# A minibinder on the exposed strands of an I9 protease inhibitor

The surface covered by this 75-residue minibinder ran from an exposed strand near the target's N terminus across neighboring strands and loops, mixing hydrophobic patches with charged side chains. The target was a protease inhibitor I9 family protein from Sporosarcina, or possibly one domain of it. All structures were modeled, and every verdict on binding was a prediction drawn from them, not a measurement.

Target sequence: MKPRITIGSEVDIHTLEFVQVIIEFSTPPAHILMRTSQNISVEEGNERVQKSYEDFQKELSILLKEEGYSYTILHRYTASLNGVAMELQGIAIQQLLSSQVIQGIYPNREMRIPEKPLM

Starting binder: NPPRMRIYLVSAEVNGYGVRVPVEAPENASPEELKDLARAEYRKLGLPPEGDLEVEPKERYDYALALLARLLAAR

Here is the predicted structure of the unmutated complex.
Amino acid sequence: MKPRITIGSEVDIHTLEFVQVIIEFSTPPAHILMRTSQNISVEEGNERVQKSYEDFQKELSILLKEEGYSYTILHRYTASLNGVAMELQGIAIQQLLSSQVIQGIYPNREMRIPEKPLM
Amino acid sequence: NPPRMRIYLVSAEVNGYGVRVPVEAPENASPEELKDLARAEYRKLGLPPEGDLEVEPKERYDYALALLARLLAAR
Repeated sequence: MKPRITIGSEVDIHTLEFVQVIIEFSTPPAHILMRTSQNISVEEGNERVQKSYEDFQKELSILLKEEGYSYTILHRYTASLNGVAMELQGIAIQQLLSSQVIQGIYPNREMRIPEKPLM
Repeated sequence: NPPRMRIYLVSAEVNGYGVRVPVEAPENASPEELKDLARAEYRKLGLPPEGDLEVEPKERYDYALALLARLLAAR
């Protein structure tokens, strides 16, 4: 079975308009790798994180550029999560569902976290 | 006292791809209630599930949401 990709609420995959999303990679940030894997050095963690970004860029070329979809990487995150903010047409997000390196796709805006109901 | 609301992940296979959608529901929601909410989400996304839906463990999505909320607040 292929890896599962999380699609966050309110990601619009049907619009022709450009939207901004946060892409979370399956490879965690280096500090998480060091905490969850035995004896991984900072250098090894950074190498895995860099590799994940390179793999992501290769996938974007195949899934988006070669299919005629434009995209822009807006920011790269390596601390709180390993991923990017990017801009692309909403309909192009459907091409990313076959990705082997993406773990989640979320809207680039505040997400509401459920709170305890009032009495 | 009403139960707390939380976010659940409900996975499905869509056109050979594994997908998860978040749904918001009370902590005591039944699996069938969660799946009904998820079917509505899959319908909105235009990603029709093939086969059975699976409700994932509660803890997984709360961690991802917390990280994203901090990231977005920091800009």

Each mutant was built on the running best and compared with it. Residues belong to the binder unless marked as the target's.

## The paired strands and their surroundings

The first mutant was L9A+L65Y. L9, on the first strand, grazed target T6, while L65, on the second helix, rested against target M111. Predicted affinity was essentially unchanged, and the starting design stayed. Neither new residue held a steady contact, and L47, L68 and L71 lost some packing, suggesting that those particular contacts mattered little.

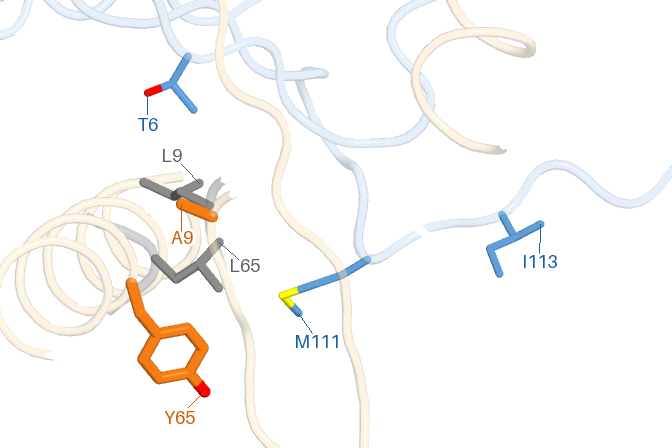
L9A and L65Y near target T6, M111 and I113, with old side chains gray, new ones orange and target residues blue. Each close-up shows one of several predicted models, with close polar atoms joined by dashes; the text follows the consensus of the predictions, so the two can differ.

In G18N+A74T, the second-strand glycine had paired its backbone with target I5, and loop residue A74 had no lasting contact. The pair was computed to be favorable and became the running best. N18 kept the pairing, lay against target R4 and hydrogen-bonded to the backbone of target K2, while T74 brushed target E10 and R109. The binder shifted, bringing V19 onto target I7 and E41 onto target S9 at some cost to L47 and L68 packing. Adding a side chain beside the paired strands plausibly helped, though its effect was not isolated.

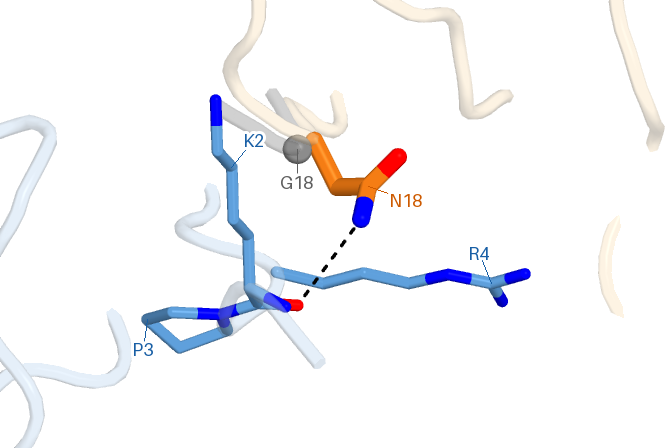
G18N beside target K2, P3 and R4.

N18I+R20Q+D62P replaced that asparagine, a noncontacting aspartate on the second helix, and R20, which touched target R4 and T6 and paired with the backbone of target I5 and I7. Predicted affinity increased, and all three were carried forward. I18 lay along target K2 and R4, Q20 preserved the arginine's contacts, V19 reached target L97, and R60 reached target T6 and Q103. Isoleucine may have suited the hydrocarbon stems of lysine and arginine, while glutamine may have eased repulsion near target R4.

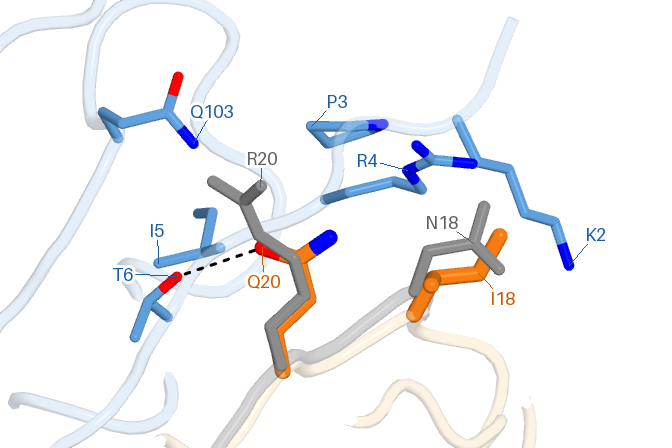
R20Q and N18I with target K2, P3, R4, I5, T6 and Q103.

## The flanking helices and loops

L45N+Y61F altered two separate patches. L45, on the first helix, nestled against target I7 and S9, with a backbone hydrogen bond to target H14; loop residue Y61 covered target P28, P29 and I32. The combination was predicted to diminish binding sharply. No reliable bound arrangement emerged, so a poor match between polar asparagine and target I7 was only a possibility.

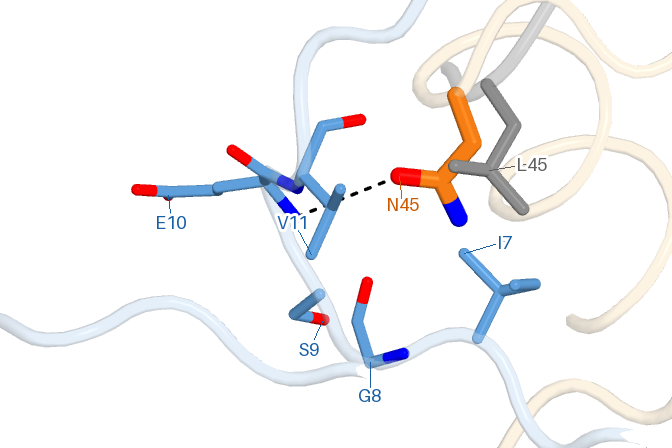
L45N near target I7, G8, S9, E10 and V11.

L45F+R60T+Y61I changed both positions again, along with loop residue R60, which formed a salt bridge with target E24, touched target Q103 and hydrogen-bonded to target T6 and Y106. This was computed to be highly unfavorable, and the binder's placement was uncertain. Positions 45 and 61 stayed hydrophobic, so altered shape or the missing arginine might have been responsible.

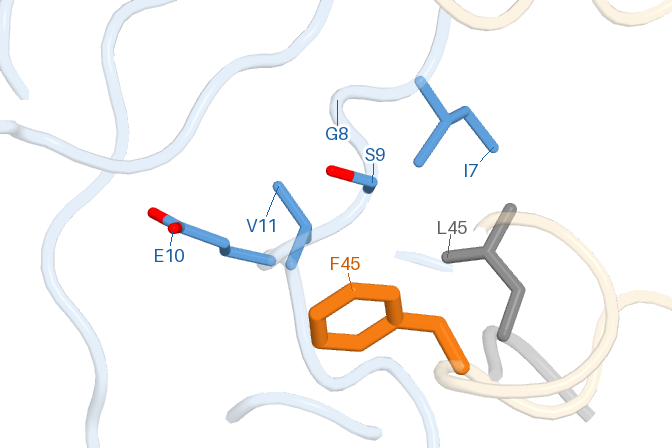
L45F alongside target I7, G8, S9, E10 and V11.

Before Y17K+K44S+L71F, Y17 on the second strand leaned on target L97 and S98, K44 on the first helix met target S9, and L71 on the second helix met target Y106. Predicted affinity decreased steeply. Lysine would be a poor substitute for a ring against leucine, but without a trustworthy complex the cause stayed open.

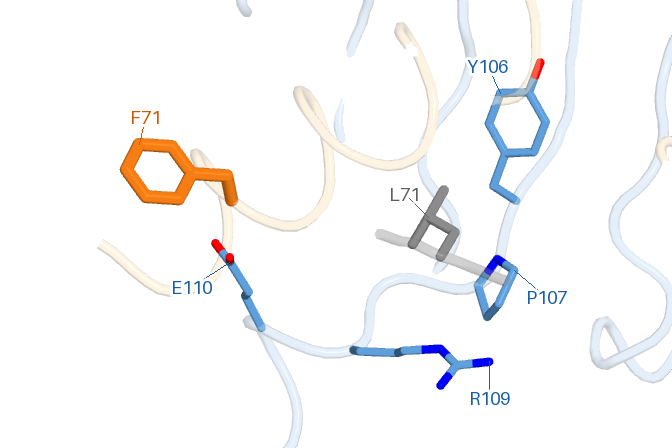
L71F, overlaid on the earlier design, with target Y106, P107, R109 and E110.

Y8W+K58L involved a first-strand residue and a loop residue, neither in steady contact with the target. It was predicted to boost binding and became the running best. The new side chains made no steady contact either, and R60 lost its hydrogen bond to target Y106. The contacts did not explain the gain.

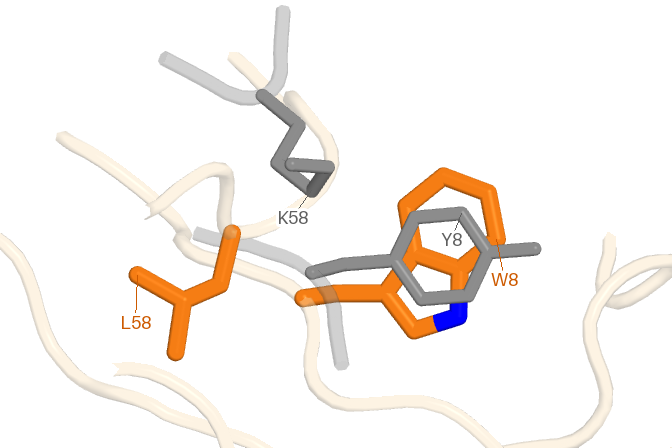
Y8W and K58L, with no target residue near enough to draw.

## The loop leading into the second helix

R60N+A73Y replaced the arginine that met target E24 and Q103, and a loop alanine whose backbone hydrogen-bonded to target R109. Predicted affinity decreased greatly. Neither replacement engaged the target, and the binder shifted, pulling Y61 off target P29 and I32. A new backbone bond between I18 and target P3 apparently could not offset these losses, which included the salt bridge.

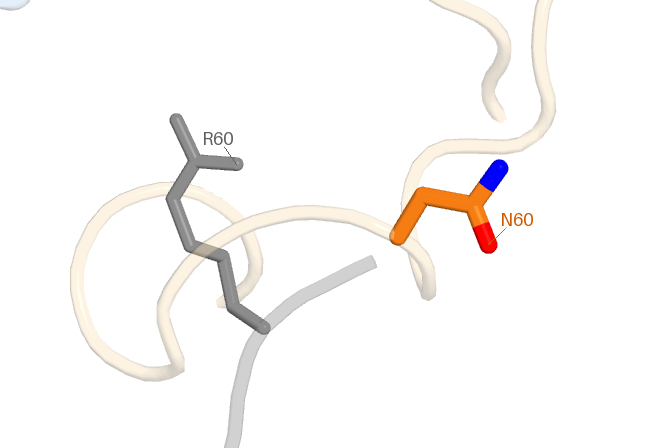
R60N, with the old binder overlaid on the new pose and no target residue near enough to draw.

Next came Y61F+Y63R. In the running best, Y61 sat against target P29 and I32 and hydrogen-bonded to the backbone of target S80, while Y63, on the second helix, had no stable partner. The mutant was computed to be strongly unfavorable. F61 retained only target I32, and R63 skimmed target T6, E24 and Q103. Phenylalanine lacks tyrosine's hydroxyl, which may have held the ring in place.

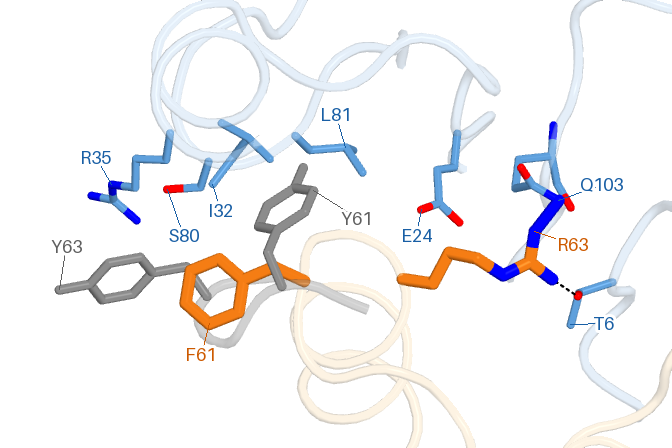
Y61F and Y63R among target T6, E24, I32, R35, S80, L81 and Q103.

K44S+A64K removed the lysine on target S9 and introduced one on the second helix, where A64 had grazed target S80. A large decrease in predicted affinity followed. K64 hydrogen-bonded to target T6 and formed a salt bridge with target E24, but R60 lost its own bridge there. Position 44 and L45 also left target S9, and E41 lost its hydrogen bond to it. The new charge pair seemed merely to displace an existing one while another patch loosened.

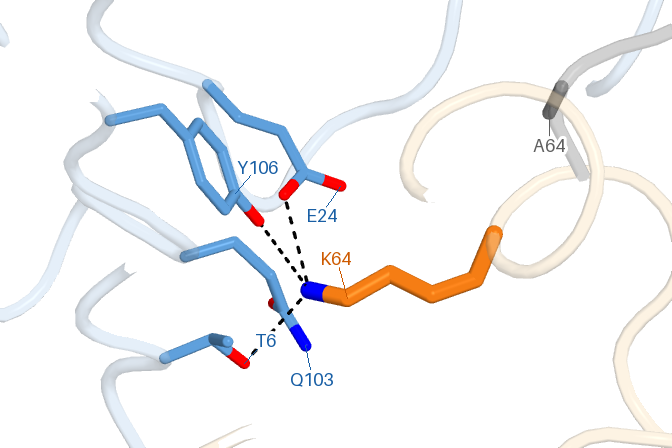
A64K, with the old binder overlaid on the new pose, near target T6, E24, Q103 and Y106.

## Packing around the interface rim

Y17E+P22A+L67I changed both ends of the second strand, where Y17 covered target L97 and S98 and P22 met target T6 and G8, plus a second-helix leucine against target L81. It was predicted to diminish binding severely. E17 kept only target S98, and A22 just brushed target I7, although I67 touched both target L81 and Y106. Lost nonpolar packing along the strand was a likely cause.

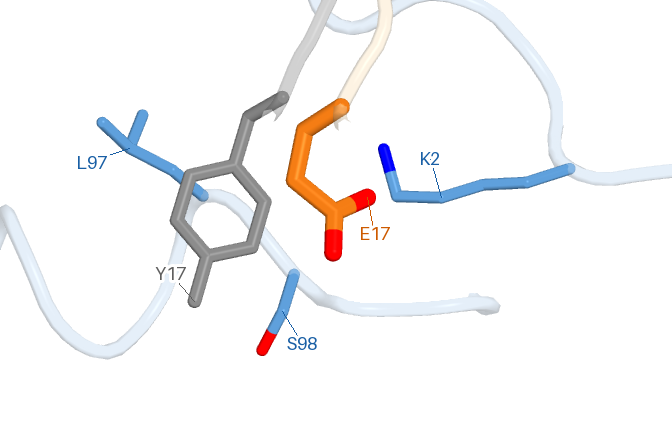
Y17E beside target K2, L97 and S98.

K44H+Y61F revisited the lysine on target S9 and the tyrosine spanning target P29, I32 and S80. The pair was computed to be very unfavorable. In a shifted pose, H44 had no steady partner and F61 held only target I32. S11 also lost its hydrogen bond to target R4, and E41 its packing against target S9. Either substitution could have loosened the fit.

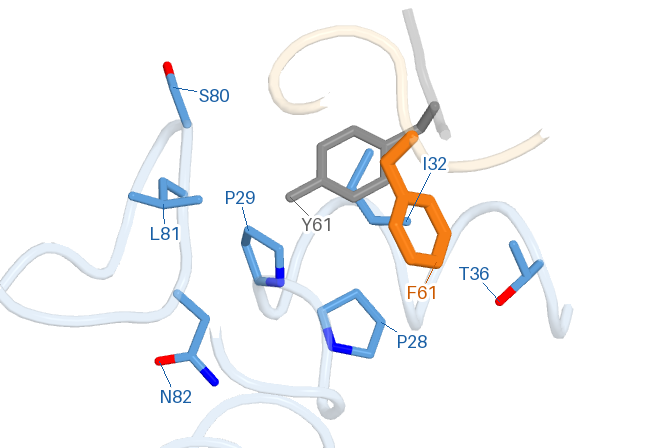
Y61F with target P28, P29, I32, T36, S80, L81 and N82.

For I18D+L45V+R70Y, the starting contacts were I18 along target K2 and R4, L45 at target I7, S9 and H14, and second-helix R70 faintly at target R109 and E110. Predicted affinity decreased by a wide margin. D18 kept the strand pairing and target R4 but lost target K2, V45 lost the backbone bond to target H14, and Y70 found no partner. L47 gained target I7 as V19 left it. An opposite charge at position 18 may have been worth less than packing, though valine's poor fit to helices could also have contributed.

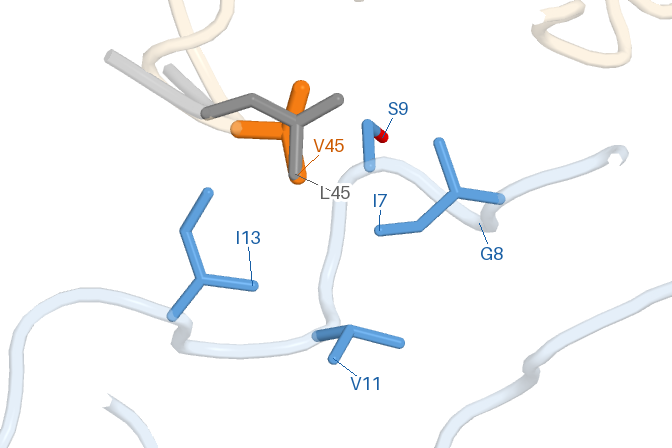
L45V near target I7, G8, S9, V11 and I13.

Y61F+L71M paired the same tyrosine substitution with a change at L71, which now lay on target I22 and Y106 and bonded through its backbone to target R109. This was predicted to diminish binding greatly. F61 touched only target P28, and M71 moved to target G8 and P107. Both left their former partners, suggesting that similar hydrophobicity did not ensure the same fit.

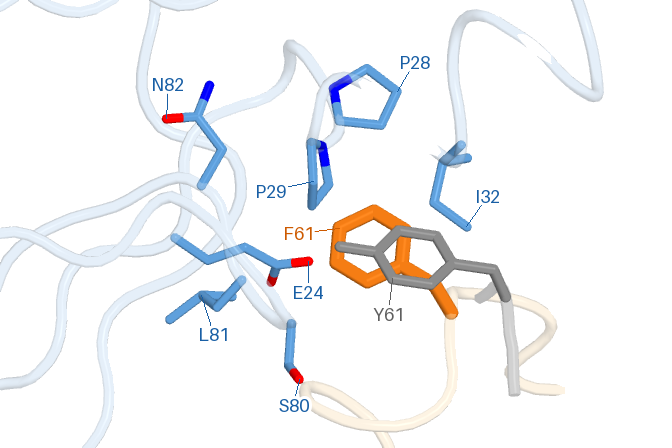
Y61F amid target E24, P28, P29, I32, S80, L81 and N82.

## The central strand and adjacent sheet face

Q20R+K44R put arginines where Q20 bonded to target I5, T6 and I7 and where K44 met target S9. Predicted affinity decreased sharply, and the binder could not be placed with confidence. Restoring positive charge near target R4 may have hurt, but earlier designs had docked with R20, so that was unlikely to be the whole explanation.

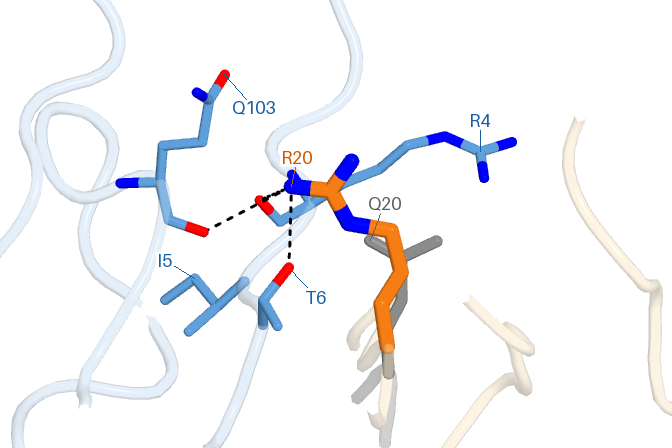
Q20R with target R4, I5, T6 and Q103.

V21R+L71D introduced charges at a second-strand valine that grazed target I7 and at the leucine on target I22 and Y106. It was computed to be deeply unfavorable and gave no dependable complex. Burying aspartate against a hydrophobic patch would probably be costly, and the arginine might also have disturbed the binder's fold.

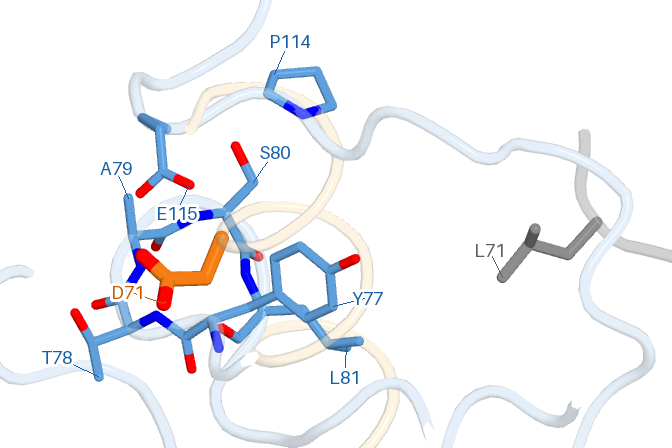
L71D, overlaid on the earlier design, with target Y77, T78, A79, S80, L81, P114 and E115.

R60T+Y63M exchanged the arginine at target E24 and Q103 and the noncontacting Y63. The substitutions were predicted to diminish binding substantially. Neither new residue held the target, making the lost salt bridge the simplest inference, consistent with the other R60 mutants.

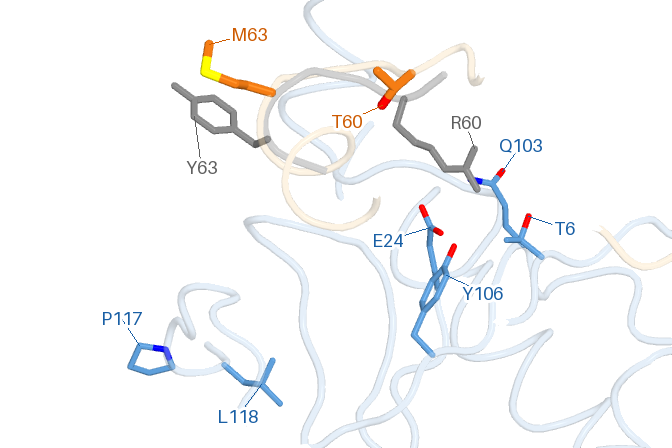
R60T and Y63M with target T6, E24, Q103, Y106, P117 and L118.

## The whole interface

The best design was the one produced by Y8W+K58L. Relative to the start it carried Y8W+G18I+R20Q+K58L+D62P+A74T, with much higher predicted affinity and a confidently modeled interface.

Final binder: NPPRMRIWLVSAEVNGYIVQVPVEAPENASPEELKDLARAEYRKLGLPPEGDLEVEPLERYPYALALLARLLATR

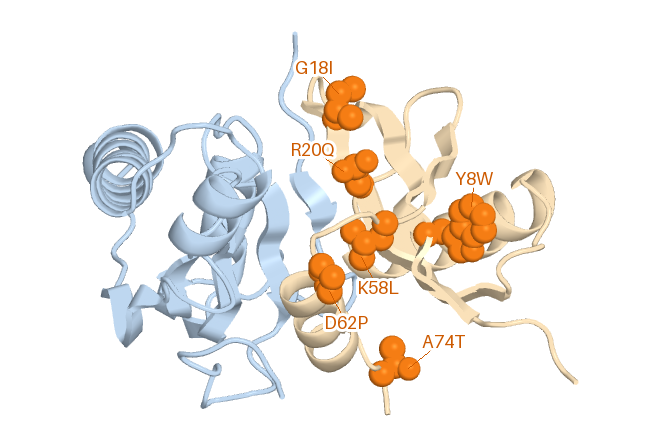
The final complex, with the target pale blue, the binder pale orange and side chains that differ from the start as orange spheres.

Because substitutions always came in groups, preferences at single positions remained inferences. The predictions favored a binder strand paired with target I5 and I7, carrying an aromatic Y17 against target L97, a nonpolar I18 along target K2 and R4, a neutral hydrogen-bonding Q20 at target T6, and P22 over target G8. Beside it, they favored keeping E41, K44 and L45 around target S9, with the leucine also covering target I7.

Across the sheet, the predictions favored a positive R60 for target E24, a tyrosine at position 61 for both ring packing and a hydrogen bond to target S80, and leucines on the second helix, notably L71, against target I22 and Y106. They argued against shortening R60, removing the Y61 hydroxyl, reshaping K44, L45 or L71, and placing charges where nonpolar side chains already fitted.